Engineer: How does a small protein grip a surface where leucines, prolines and alanines lie among charged side chains? It has to cover the nonpolar groups without leaving the polar ones short of partners. That is the problem at this site on UDP-N-acetylglucosamine kinase from Actinomycetes.

The target sequence is: MSAADAPHAVLLTGTVGAGKTTVAAAVGDLLMAAGVPNAVVDLDELRRSWPCPPGDPFNLDLELRNLGPVAANYLDAGARRLVLAGVVETRVHVERYRDVLGIGLTVCRLRVDPAVVQQRLVRRHGGDGPALRWHAKRAVELEDVLDSVQAYEVEVVAGLDPPALVAQGVLQALGWS

The starting design, a 75-residue minibinder, is: MANLSEERREAVIAELLEDVRDWLEESPQGIDPEAAVEEFKKRYENFSDELLIRFVKAQRWENGDHDPEGFGDLQ

A model of the two together, with the target as the first chain:
């Protein structure tokens, strides 16, 4: 198997409300339609456990421990591409994903107009309340982190595009199909 | 190679645009919906037949149409 045919993963990242999970699903659907074996993983579902241990209030260690076996199982089942959706704030965090996955990893940032992000959060969380206020503020803070740290290799500007068109842009930027 | 007649190509693009209209209704963006649809139509019109087929297969799959051998209208 040539290096070009080796399994590879993309981590779709971006701020809260950037559409990471929706675009990841669309990438998987386009890969399926192209006949490319793949698996899609929402990383938040690998950390959704309560209580969080002392020293790991966001369950990052648990997420990584779950990701290793999950990715191995998908690769054993024949997946040639893994599409991961999640938030990555630091280069150290990216390297932990690379270590756990054991295959090539490209981090792709989805960039969405902040006004669109805020509109999506309003729809997701309903009217004004503590959840909306927290996520709206978090979206701004995380956007600043992504801009300053730049722990990604590829950026796709989603604009107002439907998810399928954003996903095609991701595939083109990765050279995947 | 995938090959669509001109008539089928137009029908596939129309099918893709219905999903775009649904998306625009669910996600109002403060833009003229008809202008947005026309812009996306121009993008789809520049796709190869192969890419159009991938898009419509993906769309049908996501919409619950899981008949991978029964998309005979795309052949």
């Amino acid at each position: 198997m040539s290096a070009a045919d080796a399994p590879h993963a993309v981590l779709l990242t971006g701020t809260v409300g950037a559409g990471k999970t929706t675009v990841a699903a669309a990438v998987g659907d386009l890969l399926m339609a192209a006949g490319v074996p793949n698996a899609v993983v929402d990383l938040d579902e690998l950390r959704r456990s309560w209580p969080c241990p002392p020293g790991d209030p966001f369950n990052l260690d648990l997420e990584l421990r779950n990701l290793g076996p999950v990715a191995a199982n998908y690769l054993d089942a024949g997946a040639r591409r893994l599409v991961l959706a999640g938030v990555v704030e630091t280069r150290v965090h990216v390297e932990r994903y690379r270590d756990v996955l054991g295959i090539g990893l490209t981090v792709c940032r989805l960039r969405v107009d902040p006004a669109v992000v805020q509109q999506r959060l309003v729809r997701r969380h309903g009217g004004d309340g503590p959840a909306l206020r927290w996520h709206a503020k978090r979206a701004v803070e995380l956007e600043d982190v992504l801009d300053s740290v730049q722990a990604y290799e590829v950026e796709v500007v989603a604009g107002l595009d439907p998810p399928a068109l954003v996903a095609q842009g991701v595939l083109q930027a990765l050279g995947w199909s | 190679m995938a090959n669509l007649s001109e008539e089928r190509r137009e029908a596939v693009i129309a099918e893709l645009l219905e999903d775009v209209r649904d998306w625009l209704e669910e996600s109002p963006q403060g833009i003229d919906p008809e202008a947005a649809v026309e812009e996306f139509k121009k993008r789809y019109e520049n796709f190869s037949d192969e890419l159009l087929i991938r898009f419509v297969k993906a769309q049908r799959w996501e919409n619950g149409d899981h008949d991978p051998e029964g998309f005979g209208d795309l052949q």

Analyst: Every structure and binding effect we discuss is computed, with nothing measured. Each round makes a swap in the current lead, the best design up to that point.

Engineer: The first swap is W23Y, in the binder's first helix. What does the tryptophan touch, and how does tyrosine compare?

Analyst: W23 lies against the target's L160, D161, P162 and P163. Computed binding goes down with tyrosine, so the starting design stays. The variant has no reliable pose, but a smaller ring may cover that stretch less well.

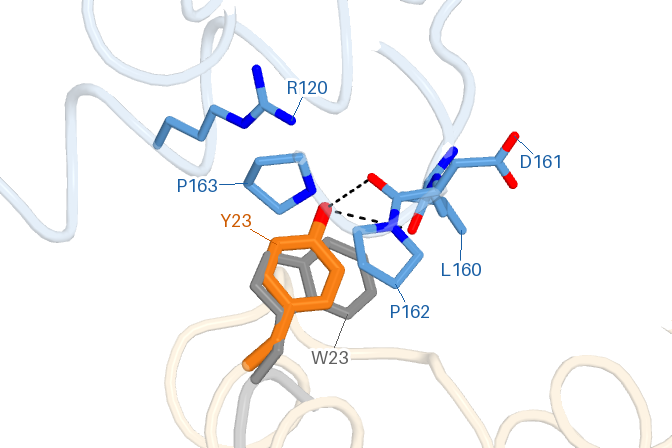
W23Y beside target R120, L160, D161, P162 and P163, with the old side chain gray, the new one orange and target residues blue. Throughout, dashed lines are the polar contacts of just the one model drawn; the text follows the consensus of the predictions, so the two can differ.

Engineer: What about W23L, offering that same stretch an aliphatic side chain?

Analyst: Computed binding goes down sharply. The binder cannot be placed with confidence, so I can only infer that hydrophobicity is no substitute for a broad, flat ring.

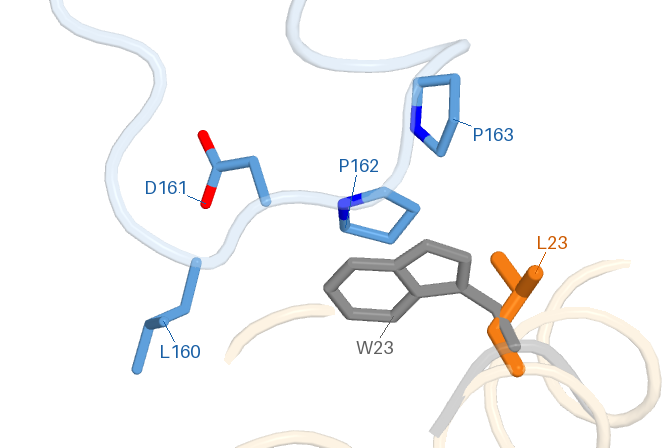
W23L overlaid on the earlier pose, near target L160 to P163.

Engineer: L51A shortens a leucine in the binder's third helix that only grazes target Q168. What happens?

Analyst: It sends computed binding far down, with no dependable pose. So faint a contact doesn't explain the loss; the leucine may support the binder's own fold.

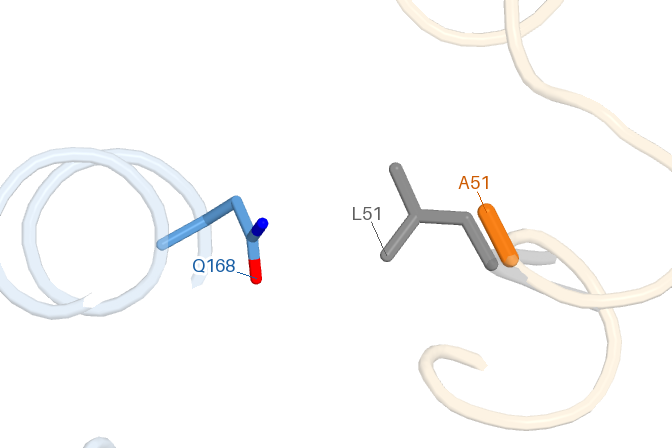
L51A overlaid on the earlier pose, near target Q168.

Engineer: Back at the tryptophan covering target L160 to P163, how does W23F fare?

Analyst: Computed binding goes down a long way, and the placement is uncertain. Aromatic character alone seems insufficient: phenylalanine lacks both the indole's breadth and its hydrogen-bond donor.

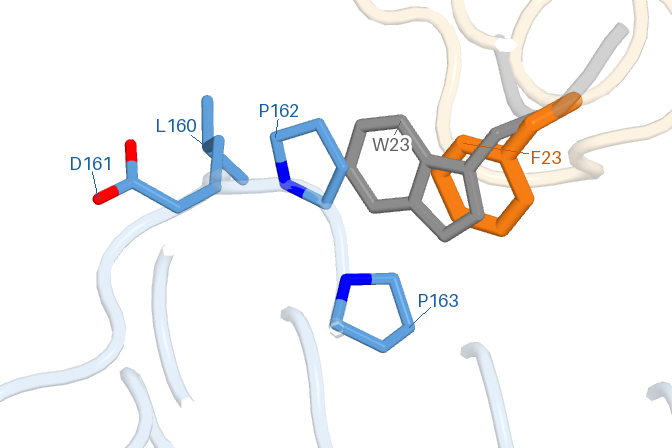
W23F superimposed on the earlier pose, with target L160 to P163.

Engineer: V20Y enlarges a first-helix valine that just brushes target P162. What is the result?

Analyst: Down goes computed binding, by a large margin. There is no trustworthy pose to inspect, though a bulky ring might crowd neighboring binder residues.

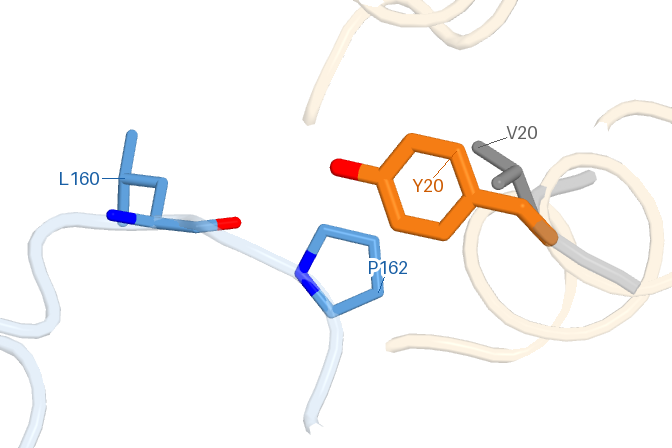
V20Y placed on the earlier pose, near target L160 and P162.

Engineer: And W23V, replacing the indole over target L160 to P163 with a branched side chain?

Analyst: Computed binding goes down steeply, again without a settled pose. Every replacement here is smaller than tryptophan, which suggests that its full surface matters. The starting design remains the current lead.

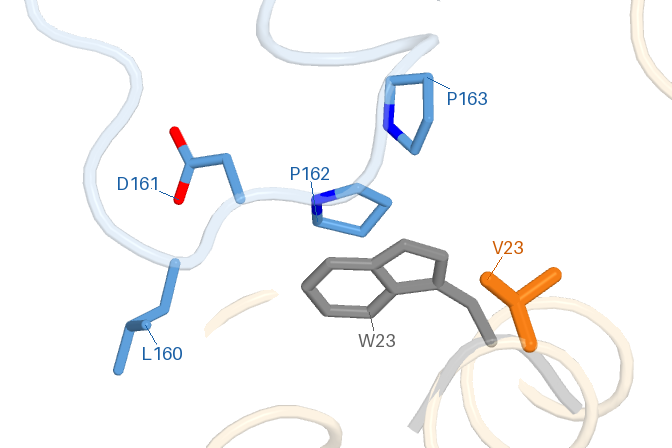
W23V overlaid on the earlier pose, beside target L160 to P163.

Engineer: F40Y adds a hydroxyl in the binder's second helix, where phenylalanine rests on target D161, P162 and L165. How does it do?

Analyst: Computed binding goes up, and this becomes the current lead. Y40 keeps that packing and adds a hydrogen bond to D161. The hydroxyl probably gives the aspartate a partner while the ring still covers its nonpolar neighbors.

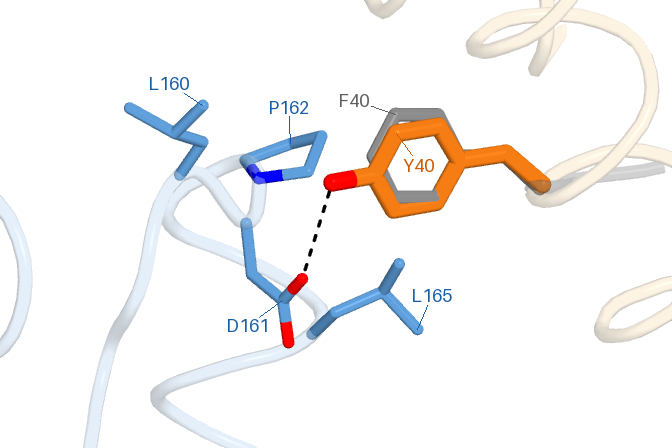
F40Y with target L160, D161, P162 and L165.

Engineer: F55Y makes the same chemical change in the third helix, where the ring meets target L30, A164, L165 and Q168. What follows?

Analyst: Here computed binding goes down heavily, so F55 stays. No convincing pose emerges. The surroundings are mostly nonpolar, and a hydroxyl might lose its water there without finding a partner.

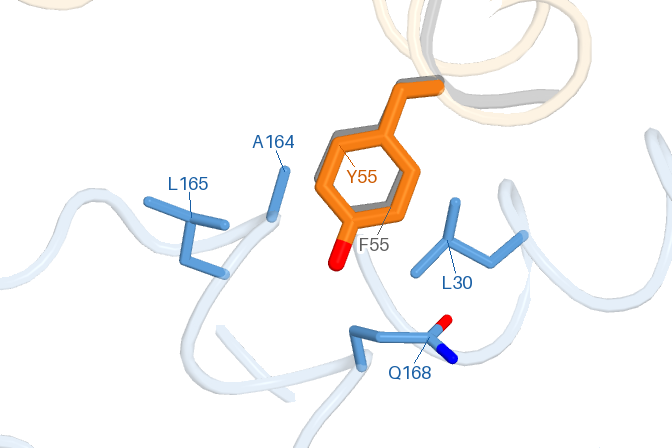
F55Y laid onto the earlier pose, among target L30, A164, L165 and Q168.

Engineer: What does Y44H do? That second-helix tyrosine leans on target L165.

Analyst: It takes computed binding far down and leaves the pose unresolved. Histidine is smaller and more polar, so it is plausibly a poorer cover for leucine.

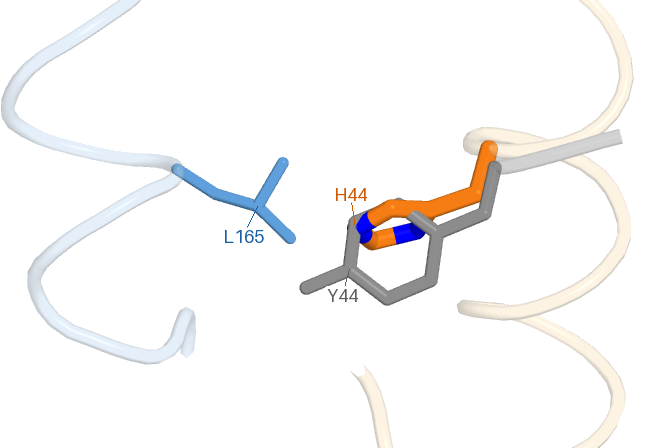
Y44H superimposed on the earlier pose, next to target L165.

Engineer: R54I changes a third-helix arginine lying across target A33 and A34. How does that compare?

Analyst: Computed binding goes up, making F40Y/R54I the current lead. I54 holds both alanines and also reaches target L30, although binder V20 loses its contact with target P162. A branched hydrocarbon likely suits this nonpolar patch better than a long, charged chain.

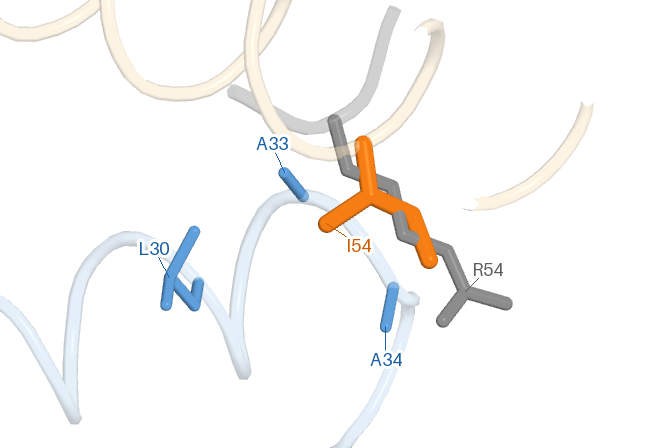
R54I against target L30, A33 and A34.

Engineer: Next is S27N, in the loop after the binder's first helix. What is the serine doing, and what changes?

Analyst: It hydrogen-bonds to target R123 in the starting design, but has no consistent target contact in the current lead. With asparagine, computed binding goes up. N27 hydrogen-bonds to R123, and binder Q29 gains a hydrogen bond to the backbone of target L160. The longer side chain may help seat the whole loop. F40Y/R54I/S27N is carried forward.

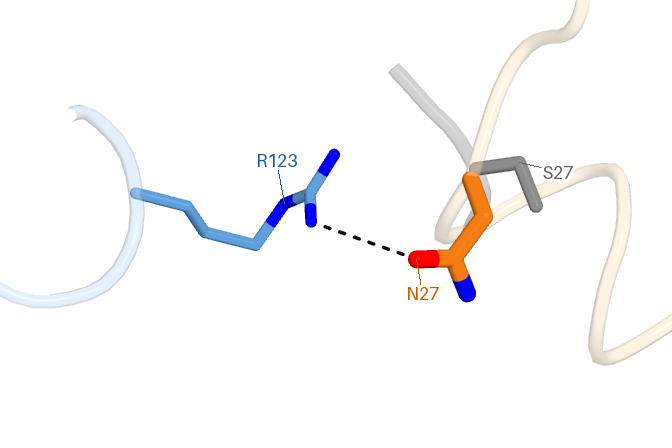
S27N beside target R123.

Engineer: A58L puts a larger group in the third helix, where alanine sits against target D29 and L30. Which way does it go?

Analyst: Computed binding goes down. Leucine touches the same residues, while binder I54 loses its contact with L30. The added bulk seems to displace a useful neighbor.

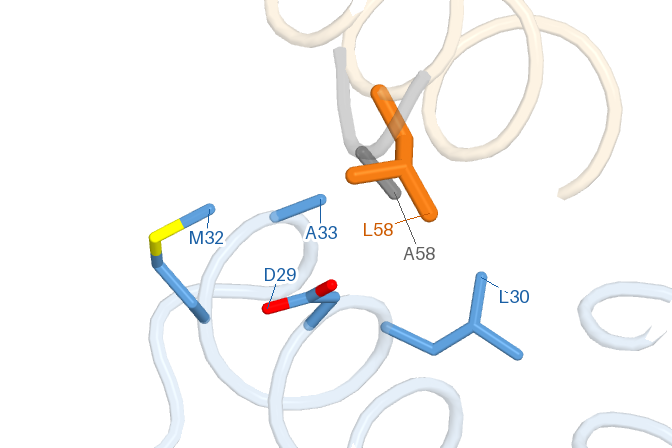
A58L with target D29, L30, M32 and A33.

Engineer: How about Y40N? The tyrosine hydrogen-bonds to target D161 and presses against it, P162 and L165.

Analyst: That drives computed binding down sharply. N40 retains only P162, and binder W23 and Q29 both lose hydrogen bonds to the target's L160 backbone. New packing, of binder V20 on P162 and binder W23 and I31 on L160, does not compensate. A polar group apparently needs the ring's reach and surface here.

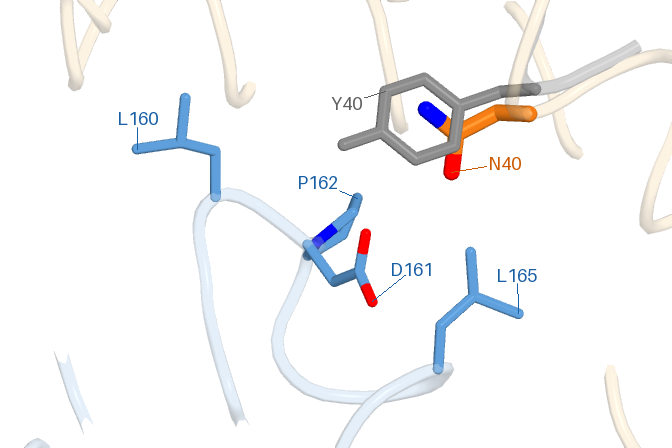
Y40N near target L160, D161, P162 and L165.

Engineer: F55Y comes up again, now in F40Y/R54I/S27N, with the phenylalanine still against target L30, A164, L165 and Q168. What is the outcome in this setting?

Analyst: Once more computed binding goes far down, with no reliable placement. The same result in both backgrounds strengthens the inference that this spot cannot accommodate the hydroxyl.

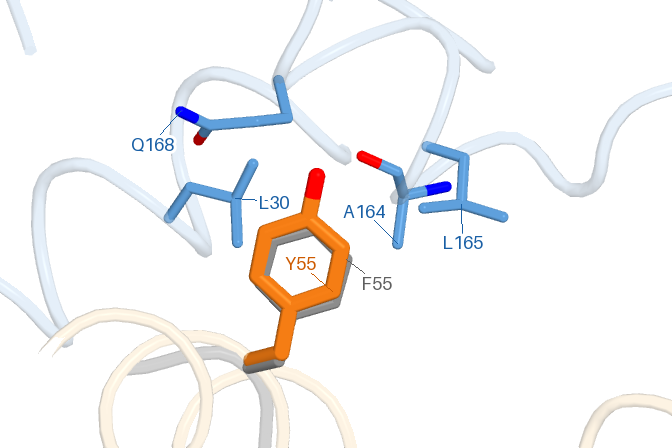
F55Y overlaid on the earlier pose, with target L30, A164, L165 and Q168.

Engineer: Binder L51 now rests against target Q168. What does L51M bring?

Analyst: Computed binding stays about level, so leucine is retained. Methionine makes the same contact. Set beside the alanine result, this suggests that the position needs nonpolar bulk, with some freedom in shape.

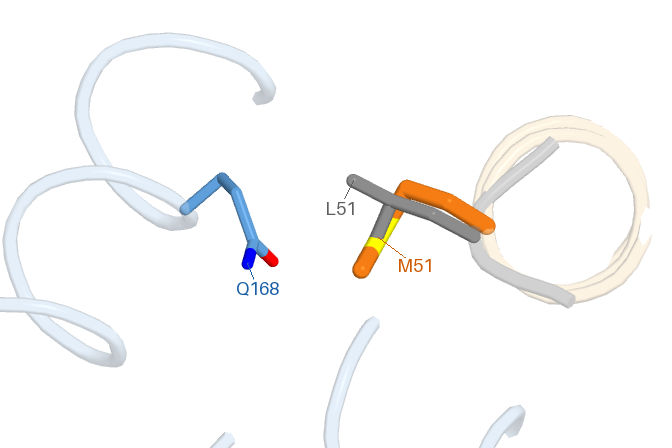
L51M next to target Q168.

Engineer: Q29Y replaces the loop glutamine that lies on target L160 and hydrogen-bonds to its backbone. How does that round turn out?

Analyst: Computed binding goes down a great deal. Tyrosine still touches L160 and extends to target V116 and Q119, but the hydrogen bond is gone. The glutamine's bond probably matters more than the wider contact.

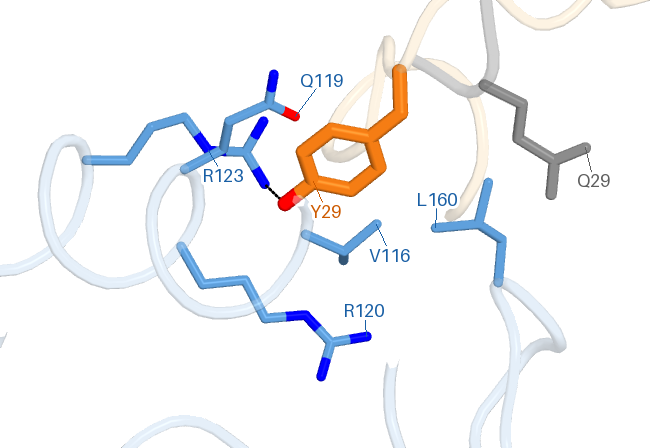
Q29Y among target V116, Q119, R120, R123 and L160.

Engineer: With A58F, a ring replaces the methyl group facing target D29 and L30. What happens?

Analyst: Computed binding goes down. F58 keeps those contacts and adds target A26 and A164, yet binder I54 comes off L30 and binder Y40 stops packing against target D161. As with leucine, a large residue here appears to disturb the fit elsewhere.

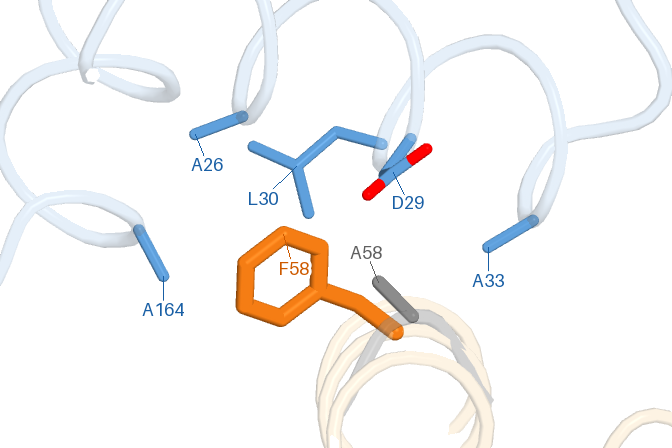
A58F with target A26, D29, L30, A33 and A164.

Engineer: And K57Y, at a third-helix lysine that hardly reaches target A33?

Analyst: Computed binding is essentially unchanged, and the lysine stays. Tyrosine settles against target M32 and A33, but those contacts may be too peripheral to matter.

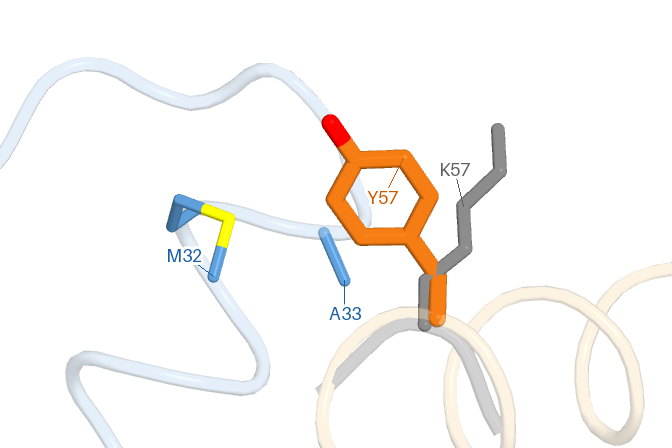
K57Y beside target M32 and A33.

Engineer: Which design ranks highest overall?

Analyst: S27N/F40Y/R54I, whose computed binding is far above that of the start and whose interface is confidently predicted.

Its sequence is: MANLSEERREAVIAELLEDVRDWLEENPQGIDPEAAVEEYKKRYENFSDELLIIFVKAQRWENGDHDPEGFGDLQ

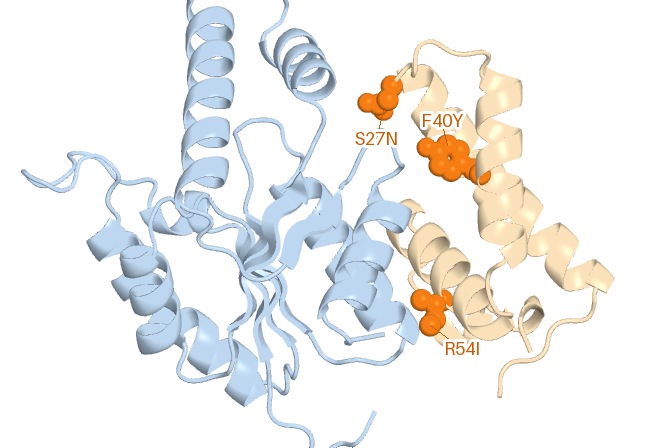
The whole final complex, with the target pale blue, the binder pale orange and the S27N/F40Y/R54I side chains as orange spheres.

Engineer: So what does this target want from a binder?

Analyst: Along the target's L160 to L165 stretch, the predictions favor broad rings with well-placed hydrogen bonds. Binder W23 covers the prolines and bonds to the L160 backbone, Y40 packs while bonding to D161, and Y44 covers L165. Binder R43 forms a salt bridge with D161 and F47 also touches L165, though neither is varied.

In the binder's loop they favor amides: N27 for target R123, and Q29 for the L160 backbone. Around target L30 they favor nonpolar side chains of the appropriate size, namely binder I54, F55 and a small A58, with leucine or methionine at nearby position 51.

They disfavor shrinking binder W23, Y40, Y44 or L51, adding a hydroxyl to F55, and putting bulky residues at 20, 29 or 58. Touching more of the target brings no predicted benefit in these variants when it costs an existing hydrogen bond or a neighbor's packing.